Biochemist: The target is a Bacillota RNA 2',3'-cyclic phosphodiesterase: MRLFIAIELPKSFKAEVSRIQKELKTLSCGGRFVPGDNFHITLHFIGESEDLAGAVAAMREAARGIRPFTLHLGKYASFEKGASRTSILEVKGELSELNALRESLESALADNGFSREMKRFSPHITLGRAVGHDALADAELKALSPNASMTVFGITLFESVRREGRMVYRALHKESF

The starting minibinder has 63 residues: SSRKDRLIELIEDFLADFQRKGKKTAKAKAAAREYMKDIKELVKGGVDDEELWELYDDLQDMV

Backbone model:
């Protein structure tokens, strides 16, 4: 099984992400774009594992003492690695609470035998990969004002499965605060 | 890392099988070769396991 732990996005939040992604597509050439159903905020990428019980135990431990918190869509940005651009939306709101959740999850996963994430936590929503646009398009995208809010009530363990030629994220476990 | 090496081998095996099957269009085969070039360039730049899996997902969508 290929696994990751993430925050699910409600429909209204995904709709605003999709609106920005449409603007991105209009202003860009090339790129591989995330299907609208697949938008999420990744907390931890597990990769290949059969240890569901360990992952679920870590999620339960991480959720203890966490309270629901509010997030907002932030601005358009990108990560660049080599010649490749990953186009994203930033996340705003109660970031101290989000970071506390992420740190609690990292500690709980390590206690349950999973590897620690070595990258600095940079919460975001991925719109597309290998995206090409010029500086004018970049400025236009950064001037957009995404407007959506959500309450985070829990975290979800997803399996990445290929169904009928499409990547689908199957919820295996949900842990509420 | 050995996990990255395993993922690269999986991608290479997939491409070899894709090229061998003979039922794919020349356009699809050419696109798959361009993805392999992109993957190799990203590996030189220090791509992580998550990024490799996402590239593999994109490659599988071409079939």
């Amino acid at each position: 099984m290929r696994l990751f732990i993430a925050i699910e996005l409600p429909k209204s939040f995904k709709a605003e992400v999709s609106r920005i992604q449409k603007e991105l597509k209009t202003l860009s050439c090339g790129g591989r774009f995330v299907p609208g159903d697949n938008f999420h905020i990744t907390l931890h990428f597990i990769g290949e594992s059969e240890d569901l019980a360990g992952a679920v135990a870590a999620m339960r431990e991480a959720a203890r003492g966490i309270r629901p918190f509010t997030l907002h869509l932030g601005k358009y940005a990108s990560f660049e690695k080599g010649a490749s651009r990953t186009s994203i939306l930033e996340v705003k709101g109660e970031l101290s609470e989000l970071n506390a959740l992420r740190e609690s999850l990292e500690s709980a996963l390590a206690d349950n035998g999973f590897s620690r994430e070595m990258k600095r936590f940079s919460p975001h929503i991925t719109l597309g990969r290998a995206v090409g646009h010029d500086a004018l398009a970049d400025a236009e995208l950064k001037a957009l004002s995404p407007n959506a809010s959500m309450t985070v009530f829990g975290i979800t363990l997803f399996e990445s499965v290929r169904r009928e030629g499409r990547m689908v994220y199957r919820a295996l476990h949900k842990e509420s605060f | 890392s050995s996990r990255k090496d395993r993922l690269i081998e999986l991608i290479e095996d997939f491409l070899a099988d894709f090229q061998r099957k003979g039922k794919k269009t020349a356009k699809a085969k050419a696109a798959a070769r361009e993805y392999m070039k992109d993957i190799k360039e990203l590996v030189k730049g220090g791509v992580d396991d998550e990024e490799l899996w996402e590239l593999y997902d994109d490659l599988q969508d071409m079939v």

Where does it sit?

Structural biologist: All structures and binding effects here are computed, not measured. The binder lies across the target's strands and loops, mainly using helix 3. Its acidic side chains pair with target Arg2, Arg32, Lys81, Lys119, Arg129 and Arg162, while its Trp53 rests against target Arg2, Phe45 and Glu48.

Biochemist: What does Asp49Asn/Glu50Leu do?

Structural biologist: The mutant ranks worse, with no reliable placement on the target. Binder Glu50 originally lies against target Phe45, which Asp49 only grazes. Removing their negative charges may suit this basic surface poorly.

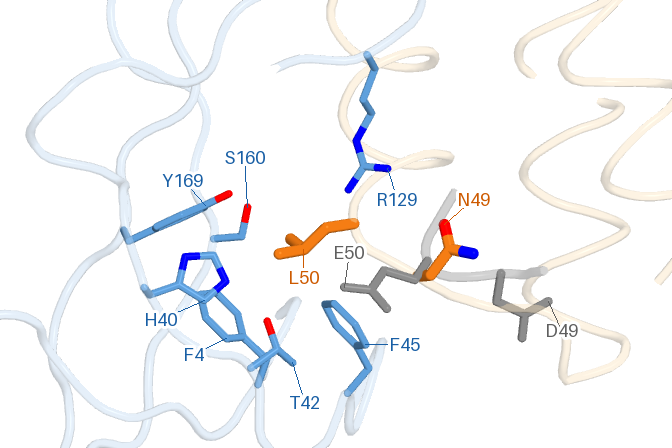
Asp49Asn/Glu50Leu near target Thr42 and Phe45, with old side chains gray, new ones orange and target residues blue. The close-ups each come from a single predicted structure, whose polar contacts are dashed; only those that persist from model to model count as bonds in the text.

Biochemist: And Gly45Leu/Asp57Pro?

Structural biologist: It is predicted to destabilize the complex, leaving the pose uncertain. Binder Gly45 only skims target Lys81, but Asp57 forms a salt bridge with target Arg2, hydrogen-bonds to Arg162 through backbone and touches Met167. Proline removes that charge and could distort helix 3.

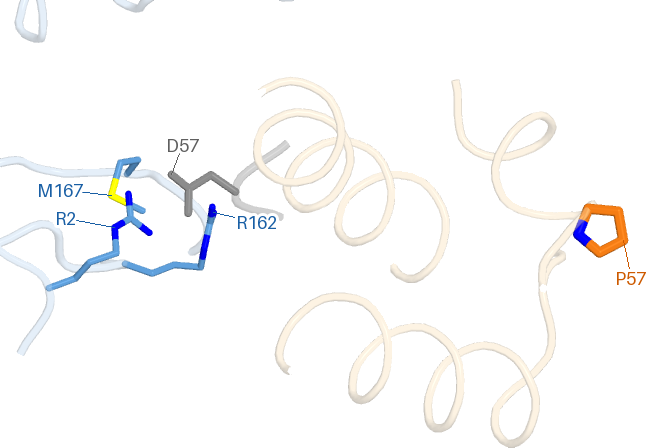
Asp57Pro, overlaid on the earlier pose, near target Arg2, Arg162 and Met167.

Biochemist: What about Glu54Asn/Asp61Gly?

Structural biologist: It ranks about the same. Binder Asn54 still leans on target Arg129 without the salt bridge, and Gly61 gives up the one to target Arg162. Those bridges seem dispensable, perhaps because water competes for exposed charges.

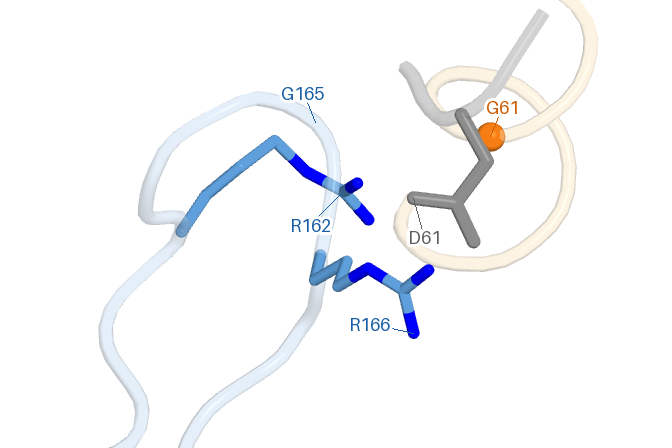
Asp61Gly near target Arg162 and Gly165.

Biochemist: Leu42Arg/Glu54Val?

Structural biologist: That is computed to be unfavorable, and no dependable pose emerges. Binder Leu42 sits near target Lys81 and Ser84, where arginine might be repelled. Valine removes the bridge to target Arg129, but so does the tolerated asparagine, so that loss seems insufficient as an explanation.

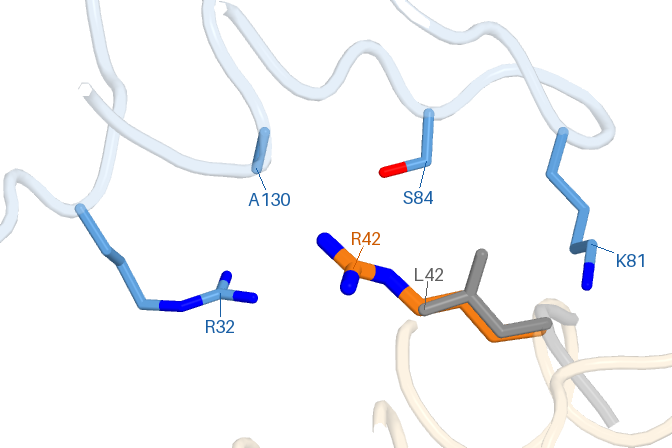
Leu42Arg, overlaid on the earlier pose, near target Lys81 and Ser84.

Biochemist: How does Arg3Ala/Arg6Glu fare?

Structural biologist: It ranks worse and cannot be placed reliably. In binder helix 1, Arg3 brushes target Ile46 and Arg6 pairs with target Glu48. Reversing the latter charge could turn attraction into repulsion.

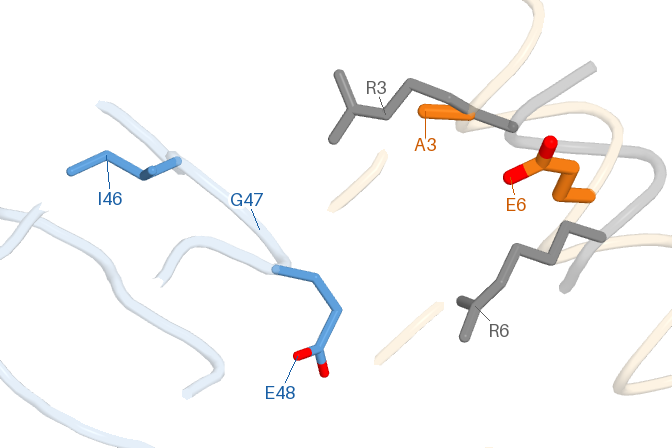
Arg3Ala/Arg6Glu near target Ile46 and Glu48.

Biochemist: Leu42Glu/Asp57Asn?

Structural biologist: The swaps are predicted to destabilize the complex, and the pose is unresolved. Asparagine keeps the shape of binder Asp57 but cannot form its salt bridge with target Arg2. That charge may matter, though replacing the binder's hydrophobic Leu42 could also be responsible.

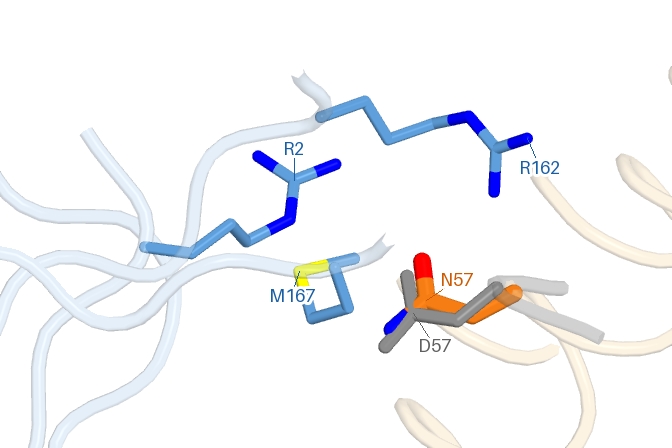
Asp57Asn near target Arg2, Arg162 and Met167.

Biochemist: And Glu50Tyr/Trp53Tyr?

Structural biologist: This mutant ranks worse, with no clear docking. Both original residues press against target Phe45. Tyrosine covers less surface than tryptophan, and at binder position 50 it adds bulk while removing charge.

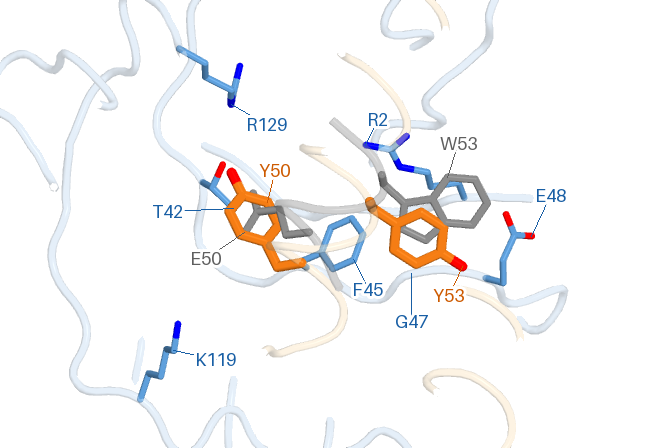
Glu50Tyr/Trp53Tyr near target Arg2, Phe45 and Glu48.

Biochemist: What happens with Leu42Pro/Leu55Ala?

Structural biologist: It is computed to be unfavorable, without a settled pose. These binder leucines make only glancing contact, Leu42 with target Lys81 and Ser84 and Leu55 with target Arg32, so damage to the binder's own fold is plausible.

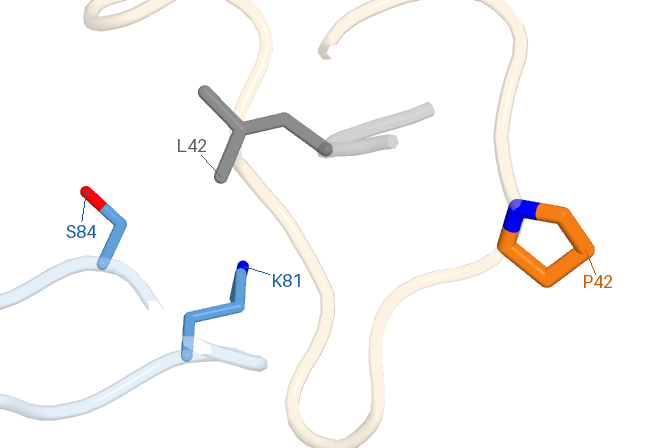
Leu42Pro, overlaid on the earlier pose, near target Lys81 and Ser84.

Biochemist: Leu42Thr/Gly46Gln?

Structural biologist: It ranks worse, and its placement is uncertain. Both original residues just reach target Lys81, which explains little. Threonine is a poorer helix former, and the binder's loop may need glycine's flexibility.

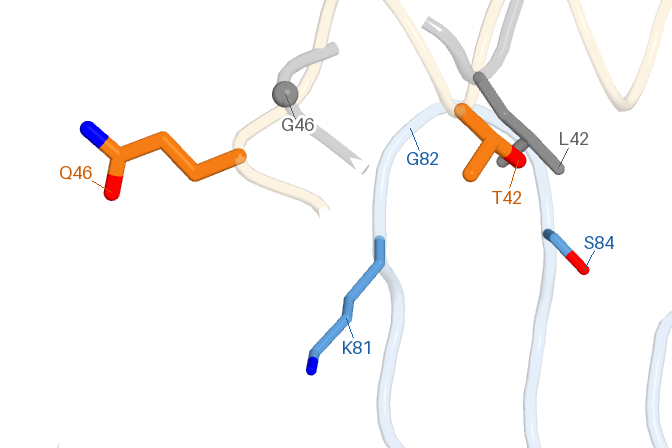
Leu42Thr/Gly46Gln near target Lys81 and Ser84.

Biochemist: What about Leu42Ile/Asp57Pro/Asp58Glu?

Structural biologist: They are predicted to destabilize the complex, giving no trustworthy pose. Isoleucine is a mild change, and glutamate keeps the charge that binder Asp58 offers target Arg32. Proline, which removes the partner of target Arg2, is the likeliest cause.

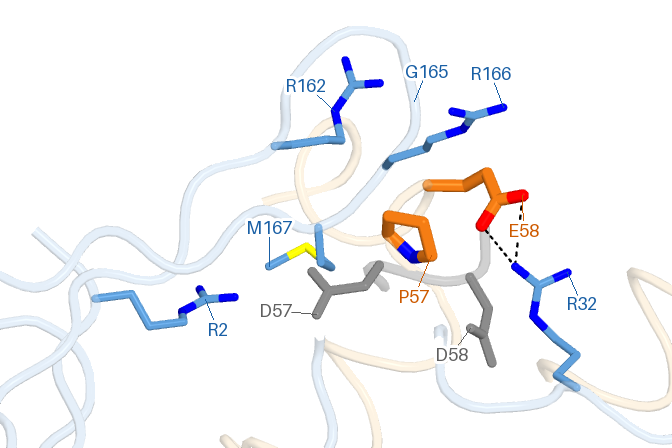
Asp57Pro/Asp58Glu near target Arg2, Arg32 and Arg162.

Biochemist: And Asp38Glu/Val47Ala?

Structural biologist: It ranks far better and becomes the best design so far. In binder helix 2, Asp38 has no consistent contact, whereas the longer Glu38 reaches a salt bridge with target Arg32 and a hydrogen bond with Ser84. The binder's smaller Ala47 settles against target Lys81, which valine only grazes. Binder Glu41 gains a hydrogen bond to the backbone of target Ala83, while Arg6 loses its bridge to target Glu48. Either swap could drive the gain.

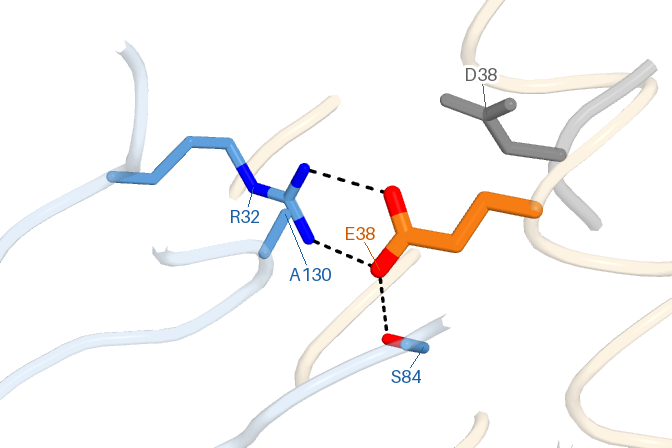
Asp38Glu near target Arg32 and Ser84.

Biochemist: From there, Gly46Asp/Ala47Gly/Trp53Tyr?

Structural biologist: It ranks far worse, with no reliable pose. Glycine removes the methyl group resting on target Lys81, aspartate restricts the binder's loop, and tyrosine shrinks the ring against target Phe45. Any of these could contribute.

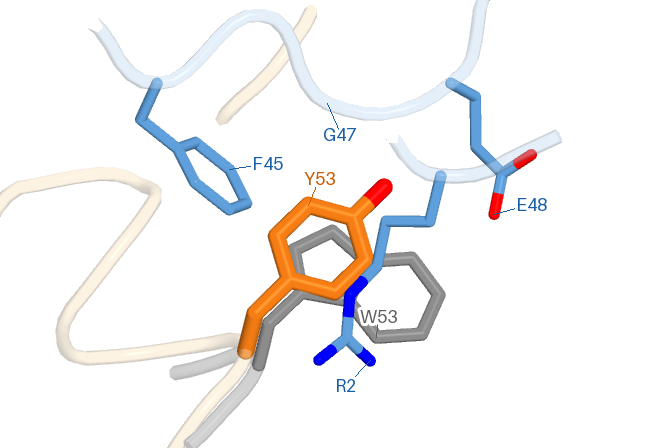
Trp53Tyr near target Arg2, Phe45 and Glu48.

Biochemist: Glu41Asp/Asp49Leu?

Structural biologist: The pair is predicted to stabilize the complex and is carried forward. Binder Asp41 keeps the hydrogen bond to target Ala83 and now nestles against Gly82. Binder Leu49 gives target Phe45 a hydrophobic partner, plausibly a better match than aspartate. Elsewhere, binder Arg3 gains a hydrogen bond to the backbone of target Ile46 and Glu51 a bridge to target Lys119, while Glu38 loses its bond to target Ser84.

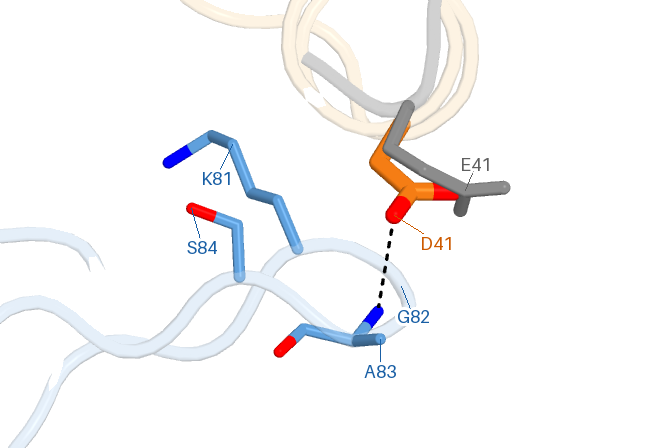
Glu41Asp near target Gly82 and Ala83.

Biochemist: What does Gln60Arg/Asp61Gly do?

Structural biologist: It is computed to be roughly neutral and is not kept. Binder Gln60 rests on target Arg162, and arginine brings like charge near both that residue and Arg2. Bridges from binder Asp61 to target Arg162 and from Asp58 to target Arg129 disappear. The contacts don't explain why this costs so little.

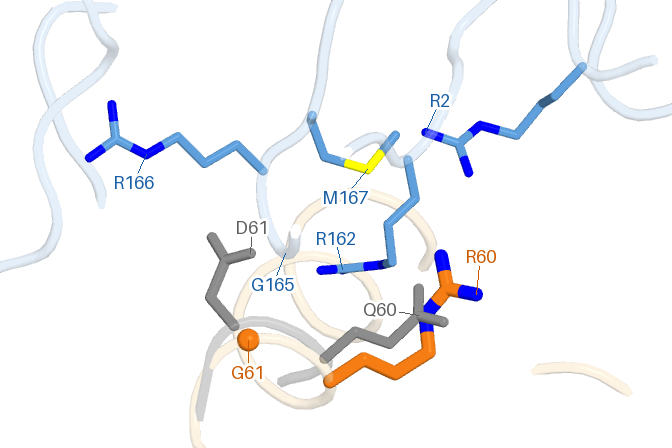
Gln60Arg/Asp61Gly near target Arg2 and Arg162.

Biochemist: Arg3Ser/Glu50Asp/Trp53Lys?

Structural biologist: This ranks far worse, and the docking is unresolved. Lysine replaces the binder's broad ring with a positive charge beside target Arg2. The shorter aspartate may miss binder Glu50's hydrogen bond to target Thr42, and serine may not reach target Ile46.

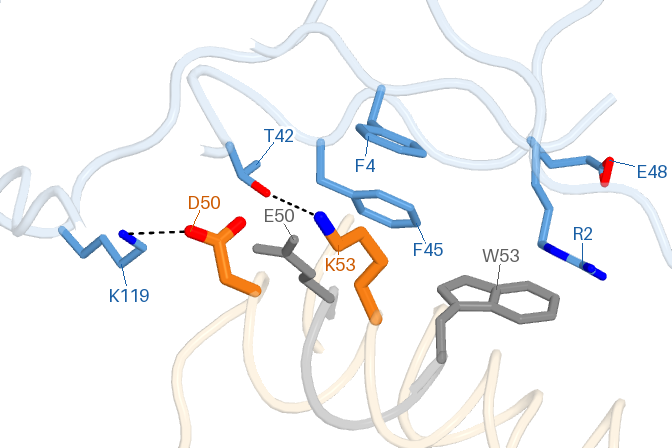
Glu50Asp/Trp53Lys near target Arg2, Thr42 and Phe45.

Biochemist: And Tyr35Asp/Asp48Leu?

Structural biologist: It is computed to be strongly unfavorable, with no dependable placement. The swaps remove binder Tyr35's ring from target Arg32 and binder Asp48's salt bridge with target Lys119. Either could be an anchor.

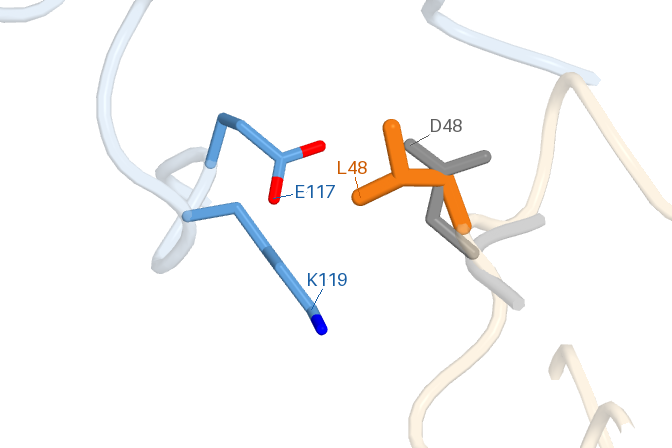
Asp48Leu near target Glu117 and Lys119.

Biochemist: How about Arg3Glu/Glu54Asn/Gln60Arg?

Structural biologist: It ranks level with the best design so far, which stays. Binder Glu3 trades the backbone hydrogen bond with target Ile46 for one with Glu48, despite their like charges. Binder Asn54 and Arg60 still lie against target Arg129 and Arg162, respectively. These positions appear forgiving.

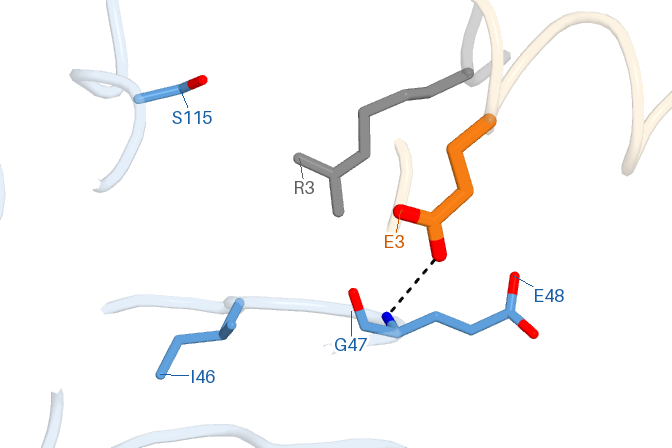
Arg3Glu near target Ile46 and Glu48.

Biochemist: Leu42Phe/Gln60Arg/Asp61Gly?

Structural biologist: It is predicted to stabilize the complex and is kept. Gln60Arg/Asp61Gly alone is neutral, which points to Leu42Phe. Like leucine, the ring lies against target Lys81, perhaps covering its hydrocarbon stem better. Binder Glu38 regains its hydrogen bond to target Ser84. Binder Arg60 makes a backbone hydrogen bond with target Arg162, while Gly61 again gives up the salt bridge.

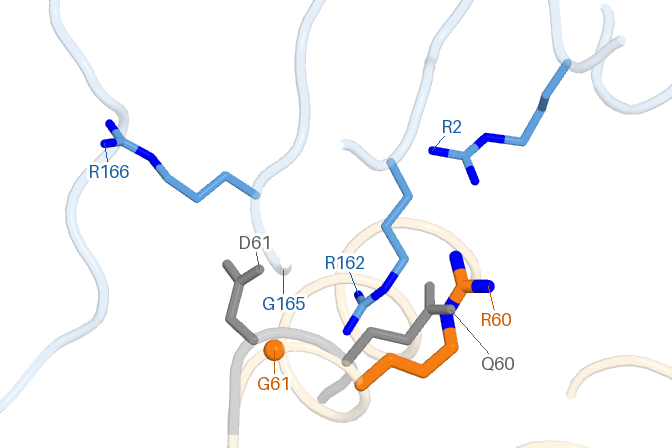
Gln60Arg/Asp61Gly near target Arg2, Arg162 and Gly165.

Biochemist: Glu54Pro/Asp57Ser?

Structural biologist: It ranks far worse and has no clear pose. Proline could kink binder helix 3 where it meets target Arg129, and serine cannot replace binder Asp57's salt bridge with target Arg2.

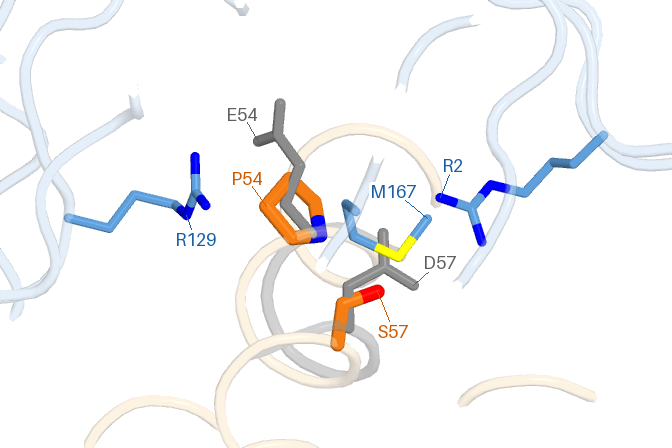
Glu54Pro/Asp57Ser, overlaid on the earlier pose, near target Arg2, Arg129 and Met167.

Biochemist: Which design is best overall?

Structural biologist: The one carrying Asp38Glu/Glu41Asp/Leu42Phe/Val47Ala/Asp49Leu/Gln60Arg/Asp61Gly. It ranks far better than the start, with a confidently predicted interface: SSRKDRLIELIEDFLADFQRKGKKTAKAKAAAREYMKEIKDFVKGGADLEELWELYDDLRGMV

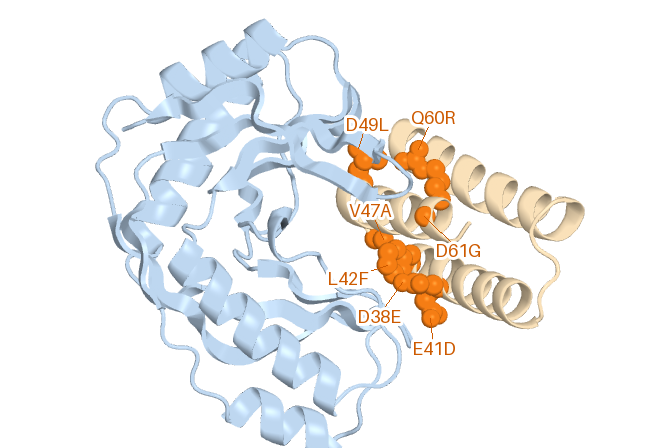
The final complex, with the target pale blue, the binder pale orange and changed side chains as orange spheres.

Biochemist: So what does this target want?

Structural biologist: The predictions favor acidic side chains that reach its basic residues: binder Glu38 and Asp58 for target Arg32, Asp57 for target Arg2, Asp48 for target Lys119, and Glu51 for target Lys81 and Lys119. Binder Asp41 and Glu50 add hydrogen bonds to target Ala83 and Thr42.

They also favor close nonpolar contact: binder Trp53 and Leu49 on target Phe45, Phe42 and a small Ala47 on target Lys81, and Tyr35 on target Arg32. Binder positions 3, 54, 60 and 61 tolerate some change.

They argue against helical prolines, small or polar residues at binder position 42, and replacing binder Glu50, Trp53 or Asp57. Those swaps always come in combination, so the blame on each remains an inference.